The target is a GRAM domain-containing protein, and the chain used here may be only one domain of it. GRAM domains are small folds often found in proteins that work at membranes.

Target sequence: MTEEYEYEGKANLFKGFESTGGKLYLTKRALIHRPHKGNFQRGETIIALKEISDVTTRNTLLLVPNGLLVTSTDGETYKLVVEKRETWVEKINLLRKQH

The binder is a nanobody, a single antibody domain that usually grips its target with three loops, CDR1, CDR2 and CDR3.

Starting binder sequence: EVQLQASGGGLVQAGGSLRLSCAASGRTFNILAMAWFRQAPGKEREFVTAISWRTGRTSYTDSVKGRFTISRDNAKNTVYLEMNSLKPEDTAVYYCATLGYSDDGRSLAGDEKTYWGQGTQVTVSS

Modelled complex:
């Protein structure tokens, strides 16, 4: 269960207006959201970097500058709330474009 | 736990005005923002407006800009929505919500909770 992460931090993953608190991890191949224990039983959300077409910032409630929008190549979107969102954008784009 | 009590709804003629209020009680000192949402029959709940609790900065969905005003009273843990120039399409159940409530005022990430109040009906007749 030991993985090498390039970057990590606290993150909420949103489905509509419901959020799942957890941690976001960036590996050389994937972006992974892992819920905290005691949150939902949904398990991990894994987005392969090769399947990411875009990463942009997003303001929660058009107000709070803490969000990311990750868009996959099939058009699916993942709304995340993170700290230091500009760092997340930079690191995700760096790694996904190495292919 | 945060409890939200919304009030002030009612029936009004098009062009009229209403003022909604929503008071928060419980663990209210960790409020990062308060917001209004609405849900018309047969539609998904949609964002209307929000206000940052600390700074007072506001945001509005495009369809209500210039007509609706959100404000806050931090001493009473209460948010208000002044609705002017009401249209029949504003008819909905209006919900208030806290957003980004975190333990000890820490960041939203990882520890966010969203609390919803009971809705209050707004009906705008032509």
């Amino acid at each position: 269960m030991t993985e090498e992460y390039e970057y990590e931090g606290k993150a909420n993953l949103f489905k509509g207006f419901e959020s799942t608190g957890g941690k976001l991890y960036l590996t050389k191949r994937a972006l992974i959201h892992r819920p905290h224990k005691g949150n939902f039983q949904r398990g991990e959300t894994i987005i392969a970097l090769k399947e990411i077409s875009d990463v942009t910032t997003r303001n929660t409630l058009l107000l709070v500058p803490n969000g990311l929008l990750v868009t996959s190549t099939d058009g699916e979107t993942y709304k995340l709330v993170v700290e230091k969102r500009e760092t997340w954008v930079e690191k995700i784009n760096l790694l996904r474009k190495q292919h | 736990e945060v409890q939200l009590q919304a009030s002030g709804g009612g029936l009004v003629q098009a062009g009229g005005s209403l003022r909604l209020s929503c008071a928060a009680s419980g663990r209210t000192f960790n409020i990062l923002a308060m917001a209004w949402f609405r849900q018309a029959p047969g539609k998904e709940r949609e964002f209307v407006t929000a206000i940052s609790w600390r700074t007072g900065r506001t945001s509005y969905t495009d369809s209500v800009k210039g007509r609706f005003t959100i404000s806050r009273d931090n001493a009473k843990n209460t948010v208000y929505l002044e609705m002017n120039s009401l249209k029949p399409e504003d008819t909905a159940v209006y919900y208030c919500a806290t957003l980004g409530y975190s333990d000890d005022g820490r960041s939203l990430a990882g520890d966010e909770k969203t609390y919803w109040g009971q809705g209050t009906q707004v009906t705008v007749s032509s």

Residues are numbered sequentially along each chain as shown, not by an antibody scheme. The site on the target mixes two characters. F14, F17, L61, L62, L63, V64, V81 and V82 offer greasy surface, while K10, N12, S19, H36, T60 and E83 add charge and polarity, and A11, G21 and G22 are small. Every structure and outcome below is computed; none has been measured in a laboratory. For the starting binder, the prediction does not settle on a placement that can be trusted. It serves as the first reference, and each candidate is compared with the reference of the moment.

Q: The first candidate carries one mutation in CDR2, T58→N, which swaps one small polar side chain for another. How does it compare with the starting binder?

A: The predicted effect is neutral, so the starting binder remains the reference. Neither version has a trustworthy placement, so there are no contacts to explain the tie. Threonine and asparagine are both uncharged and polar, which perhaps makes a small difference unsurprising.

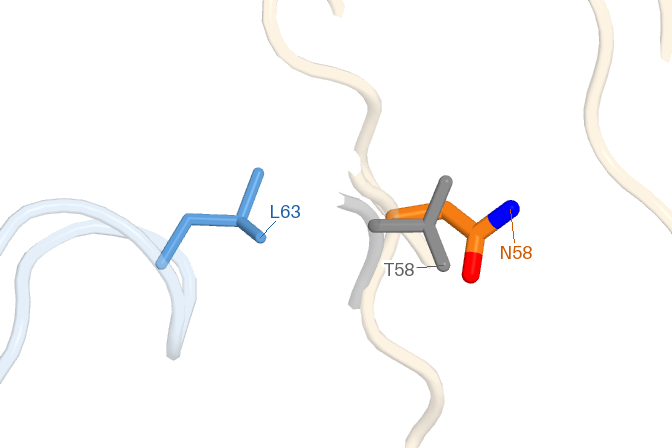
Close-up of T58→N, with the old side chain in gray, the new one in orange and target residue L63 in blue. The close-ups each come from a single predicted structure, whose polar contacts are dashed; a bond that most other predictions lack is treated as absent in the text.

Q: Next, also in CDR2, A50→I puts a larger greasy side chain where a very small one was. What happens?

A: This candidate comes out behind in the prediction, and the reference is unchanged. Again, neither version is placed reliably. Isoleucine's extra bulk may be unwelcome at this position, but no contacts are available to test that idea.

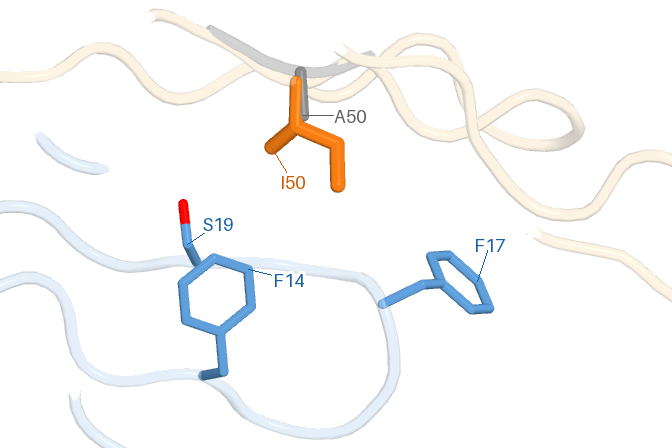
Close-up of A50→I, with the old binder laid onto the new pose and target residues F14, F17 and S19 drawn.

Q: Attention moves to the end of CDR3, where T114→Y replaces a small polar residue with a large aromatic one. Does the prediction change?

A: The modelled interface improves, and this candidate becomes the new reference. T114 had no reliable placement; Y114 now lies against the target's F14, F17 and L61. A broad aromatic ring probably suits this greasy patch better than threonine, which has little surface to offer it.

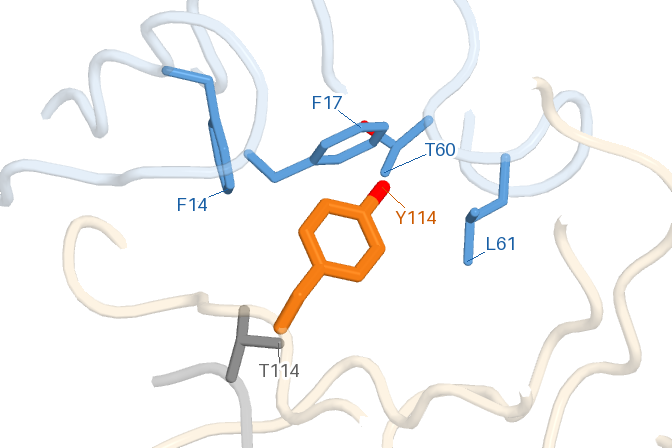
Close-up of T114→Y, with target residues F14, F17, T60 and L61 drawn.

Q: Starting from the Y114 reference, three mutations arrive together: I51→K in CDR2, and D111→N and Y114→R in CDR3. Is the combination stronger or weaker?

A: It is expected to be a weaker binder, so the Y114 version stays as the reference. Before the change, Y114 covers the target's F14, F17 and L61, I51 lightly touches L63, and D111 makes slight contact with N12, G21 and H36. Afterwards, the trusted placement is gone for all three. Charged arginine is likely a poor substitute for tyrosine on such a greasy patch, though the combination cannot show how much each mutation contributes.

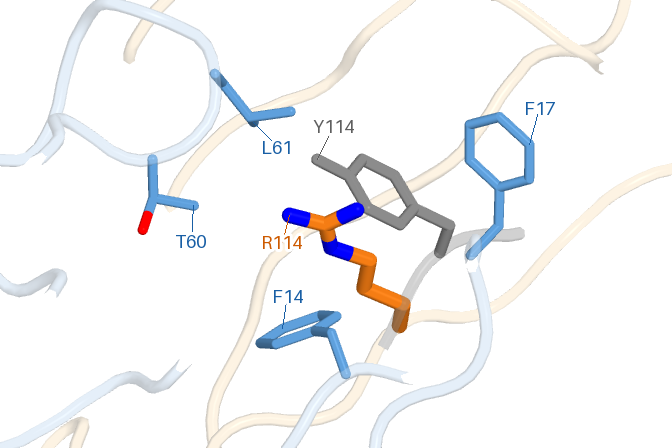
Close-up of Y114→R, with target residues F14, F17, T60 and L61 drawn.

Q: In CDR2, S52→L exchanges a small polar side chain for a larger greasy one. What does this single mutation do to the Y114 reference?

A: It comes out ahead in the prediction and is carried forward. S52 only grazes the target's L63, whereas L52 sits firmly against it, and the binder's R57 gains contact with L63 as well. There is a cost, since the binder's A35 loses its contact with L61. Leucine meeting leucine is a plausible source of the gain.

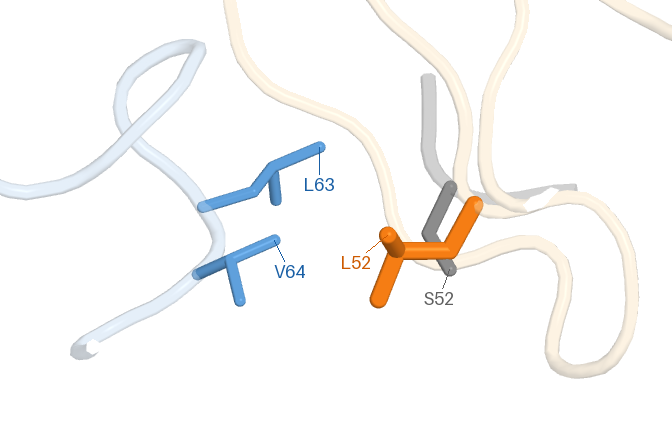
Close-up of S52→L, with target residues L63 and V64 drawn.

Q: Three more mutations come as a set: L32→I in CDR1, with G110→D and E112→V in CDR3. How does the set fare against the reference carrying L52 and Y114?

A: The modelled interface improves again, and all three mutations join the reference. I32 now rests on the target's V64, where L32 had no steady contact. At 110, the backbone hydrogen bond to N12 gives way to a light touch on the same residue. At 112, the backbone hydrogen bonds to N12 and S19 survive the change, as they can when only the side chain differs. Elsewhere in the binder, A35 regains L61 and L99 reaches T60. The gain belongs to the set, because no single member is tested alone.

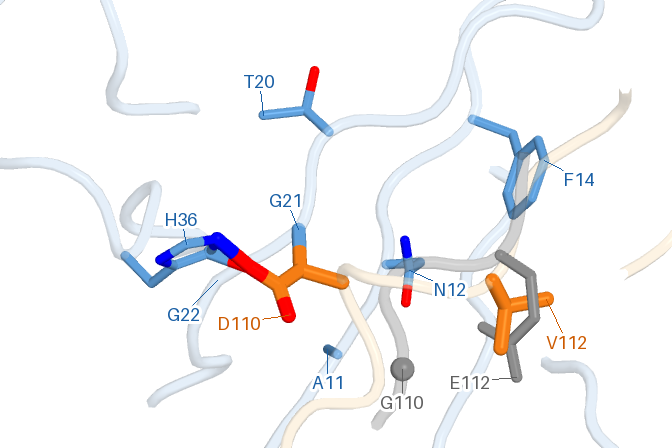
Close-up of E112→V and G110→D, with target residues A11, N12, F14, T20, G21, G22 and H36 drawn.

Q: The next candidate combines R57→I in CDR2 with L108→S, V112→F and K113→Y in CDR3. Do these four help?

A: No; the modelled interface deteriorates by a large margin, and the reference stands. The contacts alone would not suggest so steep a fall. F112 keeps the backbone hydrogen bonds to the target's N12 and S19 and adds F14, N66 and V81, while Y113 settles on S19. Position 108 moves from K10 to H36, and I57 keeps only a faint touch on L63, where R57 had a fuller one. Extra contact is evidently no guarantee of a better prediction, and the culprit cannot be named from this combination.

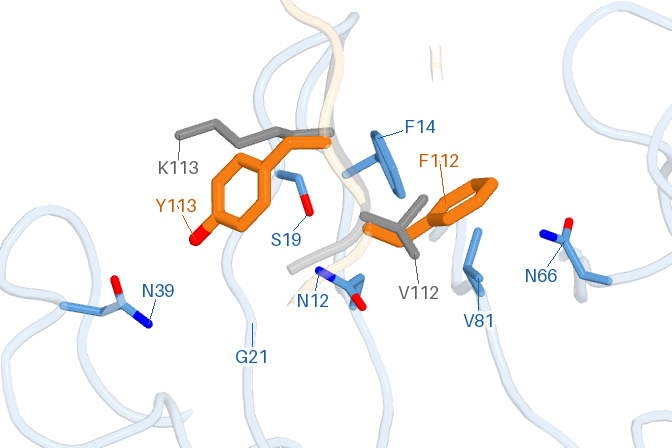
Close-up of V112→F and K113→Y, with target residues N12, F14, S19, G21, N39, N66 and V81 drawn.

Q: One of those four, L108→S, is now placed alone on the reference. What does it do by itself?

A: The predicted effect is negligible, and the reference is kept. L108 leans on the target's K10; S108 makes only slight contact with K10 and E83. Meanwhile, the neighbouring A109 gains V81, V82 and E83, which may offset the loss. On its own, then, this mutation does not reproduce the large fall of the previous candidate.

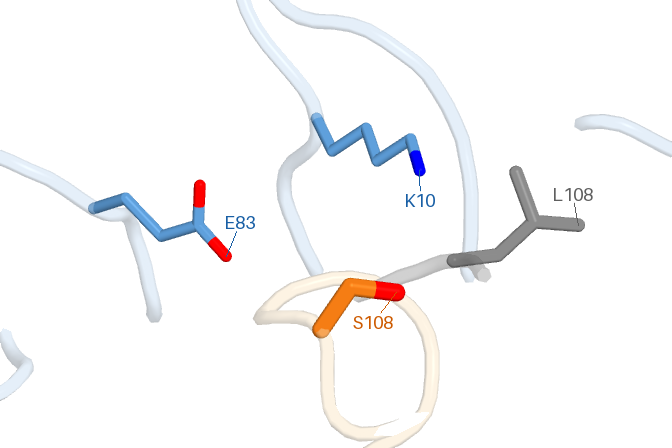
Close-up of L108→S, with the old binder laid onto the new pose and target residues K10 and E83 drawn.

Q: Three mutations add negative charge: S59→E in CDR2, and S107→D and A109→E in CDR3. Where does this candidate land?

A: It lands level with the reference in the prediction, so nothing is carried forward. E59 stays against the target's L62 and L63 but loses the hydrogen bond that S59 makes to the backbone of L61. D107 has no steady contact, just like S107, and E109 gives up A109's contact with K10. In partial exchange, the binder's R106 gains H36 and K37. Gains and losses may roughly cancel.

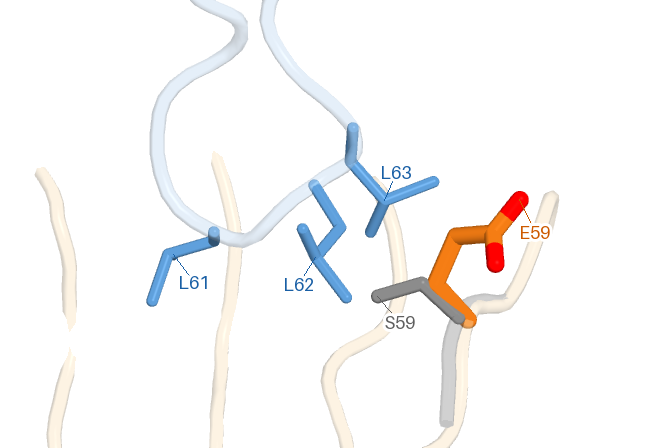
Close-up of S59→E, with target residues L61, L62 and L63 drawn.

Q: Four mutations restore residues of the starting binder: L52→S in CDR2, and D110→G, V112→E and Y114→T in CDR3. What is the result?

A: The predicted effect is strongly negative, and the reference remains in place. In the reference, L52 meets the target's L63, D110 lightly touches N12, V112 makes backbone hydrogen bonds to N12 and S19, and Y114 covers F14, F17 and L61. With all four reversed, no placement can be trusted. Losing greasy surface at 52 and 114 together is a likely factor, but the four effects cannot be separated.

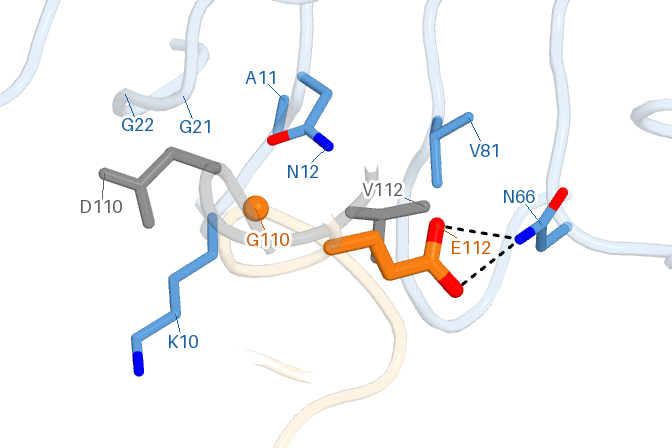
Close-up of V112→E and D110→G, with target residues K10, A11, N12, G21, G22, N66 and V81 drawn.

Q: A109→E, seen earlier within a group of three, now appears alone in CDR3. Does it matter?

A: Barely, if at all: the prediction puts this candidate on a par with the reference, which does not change. A109 sits on the target's K10, while E109 sits on H36 instead. One contact replaces another, which fits the even result.

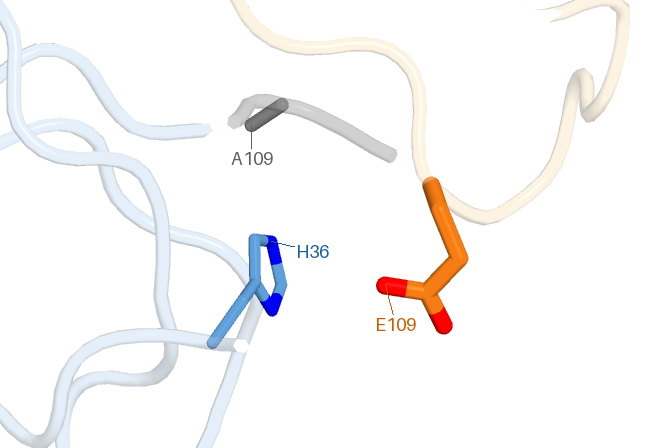
Close-up of A109→E, with the old binder laid onto the new pose and target residue H36 drawn.

Q: R57→T in CDR2 is combined with L99→S and V112→Y in CDR3. How does this trio compare?

A: It is expected to be a much weaker binder, and the reference holds. Before the change, R57 contacts the target's L63, L99 contacts T60 and L61, and V112 makes its backbone hydrogen bonds to N12 and S19. Afterwards, the prediction offers no dependable placement. Swapping L99 for small, polar serine may weaken the greasy contact with L61, but the trio does not isolate that loss.

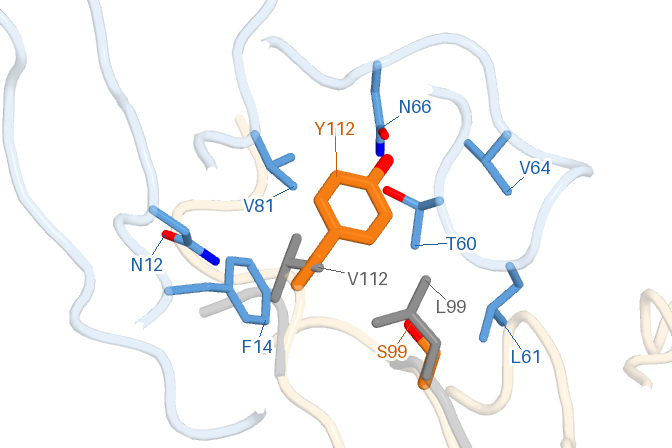
Close-up of V112→Y and L99→S, with target residues N12, F14, T60, L61, V64, N66 and V81 drawn.

Q: All in CDR3, the next mutations are A109→V, D110→G and Y114→T. What do they do together?

A: This candidate comes out far behind in the prediction, leaving the reference as it was. T114 keeps only thin contact with the target's F14 and F17 and none with L61, a loss that fits threonine's smaller, non-aromatic side chain. V109 trades K10 for E83, G110 still grazes N12, and the binder's I32 loses V64. The share owed to each mutation is unresolved.

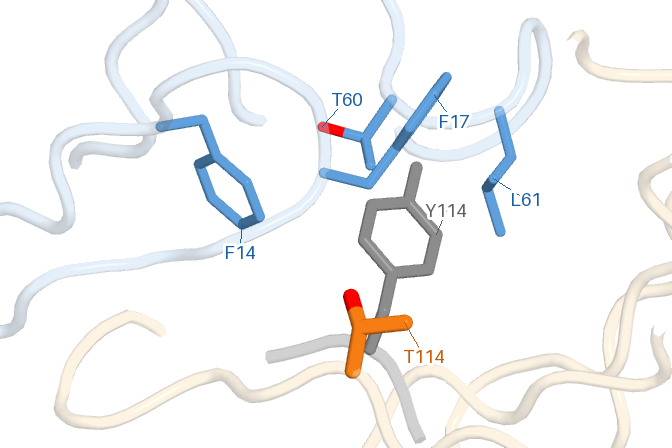
Close-up of Y114→T, with target residues F14, F17, T60 and L61 drawn.

Q: T58 in CDR2 returns, this time as T58→I, a change from polar to greasy. Is there an effect?

A: The prediction shows no real difference, and the reference is retained. Both T58 and I58 only skim the target's L63. A side chain with so little contact probably has little influence here.

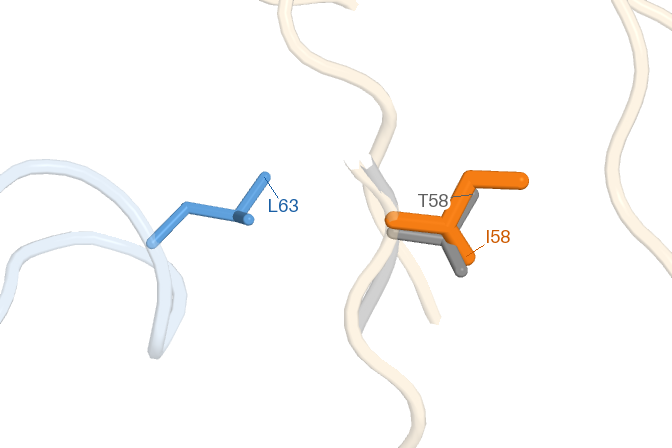
Close-up of T58→I, with target residue L63 drawn.

Q: Four mutations to serine come together: L52→S and R54→S in CDR2, and G100→S and L108→S in CDR3. Better or worse?

A: This candidate comes out ahead in the prediction and becomes the reference. The contacts do not readily explain why. S52 retains only a light touch on the target's L63, S108 only brushes K10 and E83, and positions 54 and 100 have no steady contact before or after. A109 does gain V81, V82 and E83, but the same shift accompanied L108→S alone, which made no clear difference. Serine at 52 is therefore acceptable in this setting, even though leucine came out ahead there earlier.

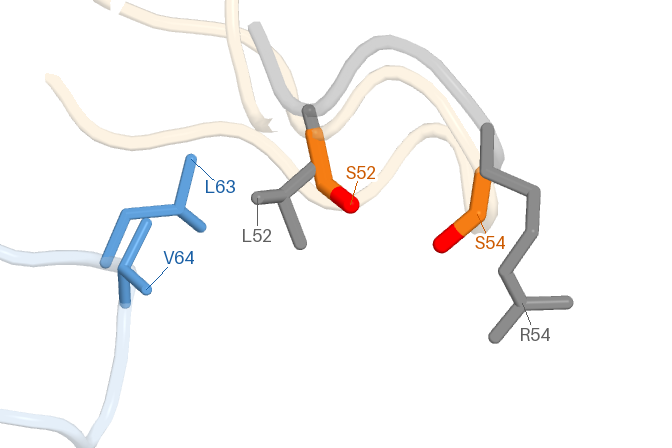
Close-up of L52→S and R54→S, with target residues L63 and V64 drawn.

Q: Finally, A109→V enlarges a small greasy side chain in CDR3 of the new reference. Does it add anything?

A: Nothing clear: the two are predicted to be about equal, and the reference stays. V109 keeps the target's V81, V82 and E83 and adds K10, but the backbone hydrogen bond from position 109 to N12 disappears. The added contact and the lost bond may balance.

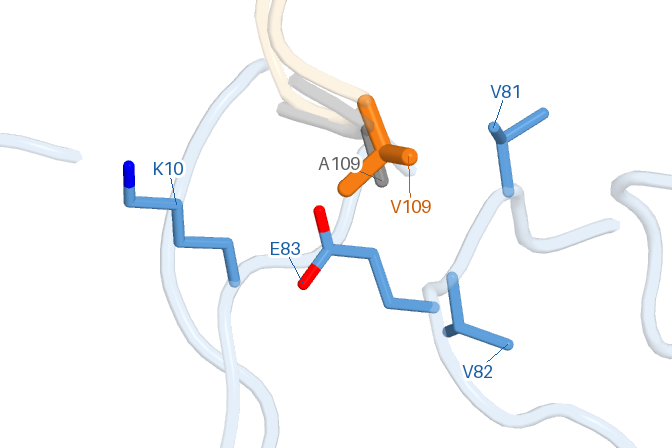
Close-up of A109→V, with target residues K10, V81, V82 and E83 drawn.

The best design overall is therefore the candidate with the four serine mutations. It is predicted to be far better than the starting binder, with a confidently modelled interface.

Final binder sequence: EVQLQASGGGLVQAGGSLRLSCAASGRTFNIIAMAWFRQAPGKEREFVTAISWSTGRTSYTDSVKGRFTISRDNAKNTVYLEMNSLKPEDTAVYYCATLSYSDDGRSSADDVKYYWGQGTQVTVSS

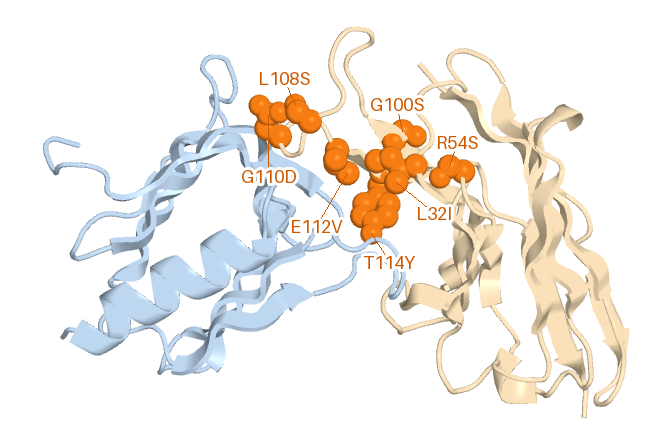
The whole final complex, with the target in pale blue, the binder in pale orange and the side chains that differ from the start as orange spheres.

What does this target want from a binder? The predictions favor an aromatic side chain at 114, against the target's F14, F17 and L61. Tyrosine helped there alone, while arginine and threonine appeared only in combinations that fell behind. Framework residues F37, F47 and W116 extend this greasy contact, and L99 adds T60 and L61. I32 reaches V64, though its own value was never isolated.

Around N12 and S19, the backbone at 112 does the bonding. Valine is the safest choice seen; phenylalanine and tyrosine came only in combinations that fell far behind, so large aromatics there are a doubtful bet. At 110, aspartate suits the positively charged K10 and also hydrogen-bonds to H36 in the final model. Glycine there came only in losing combinations.

In CDR2, S59 offers a hydrogen bond to the backbone of L61, and small A50 looks preferable to isoleucine. Position 52 depends on its surroundings. Positions 58 and 109 tolerate change, as does 108 when leucine becomes serine, so they are weaker places to look for gains. Above all, the predictions favor protecting the greasy core and the bonds to N12 and S19 over simply collecting more contacts.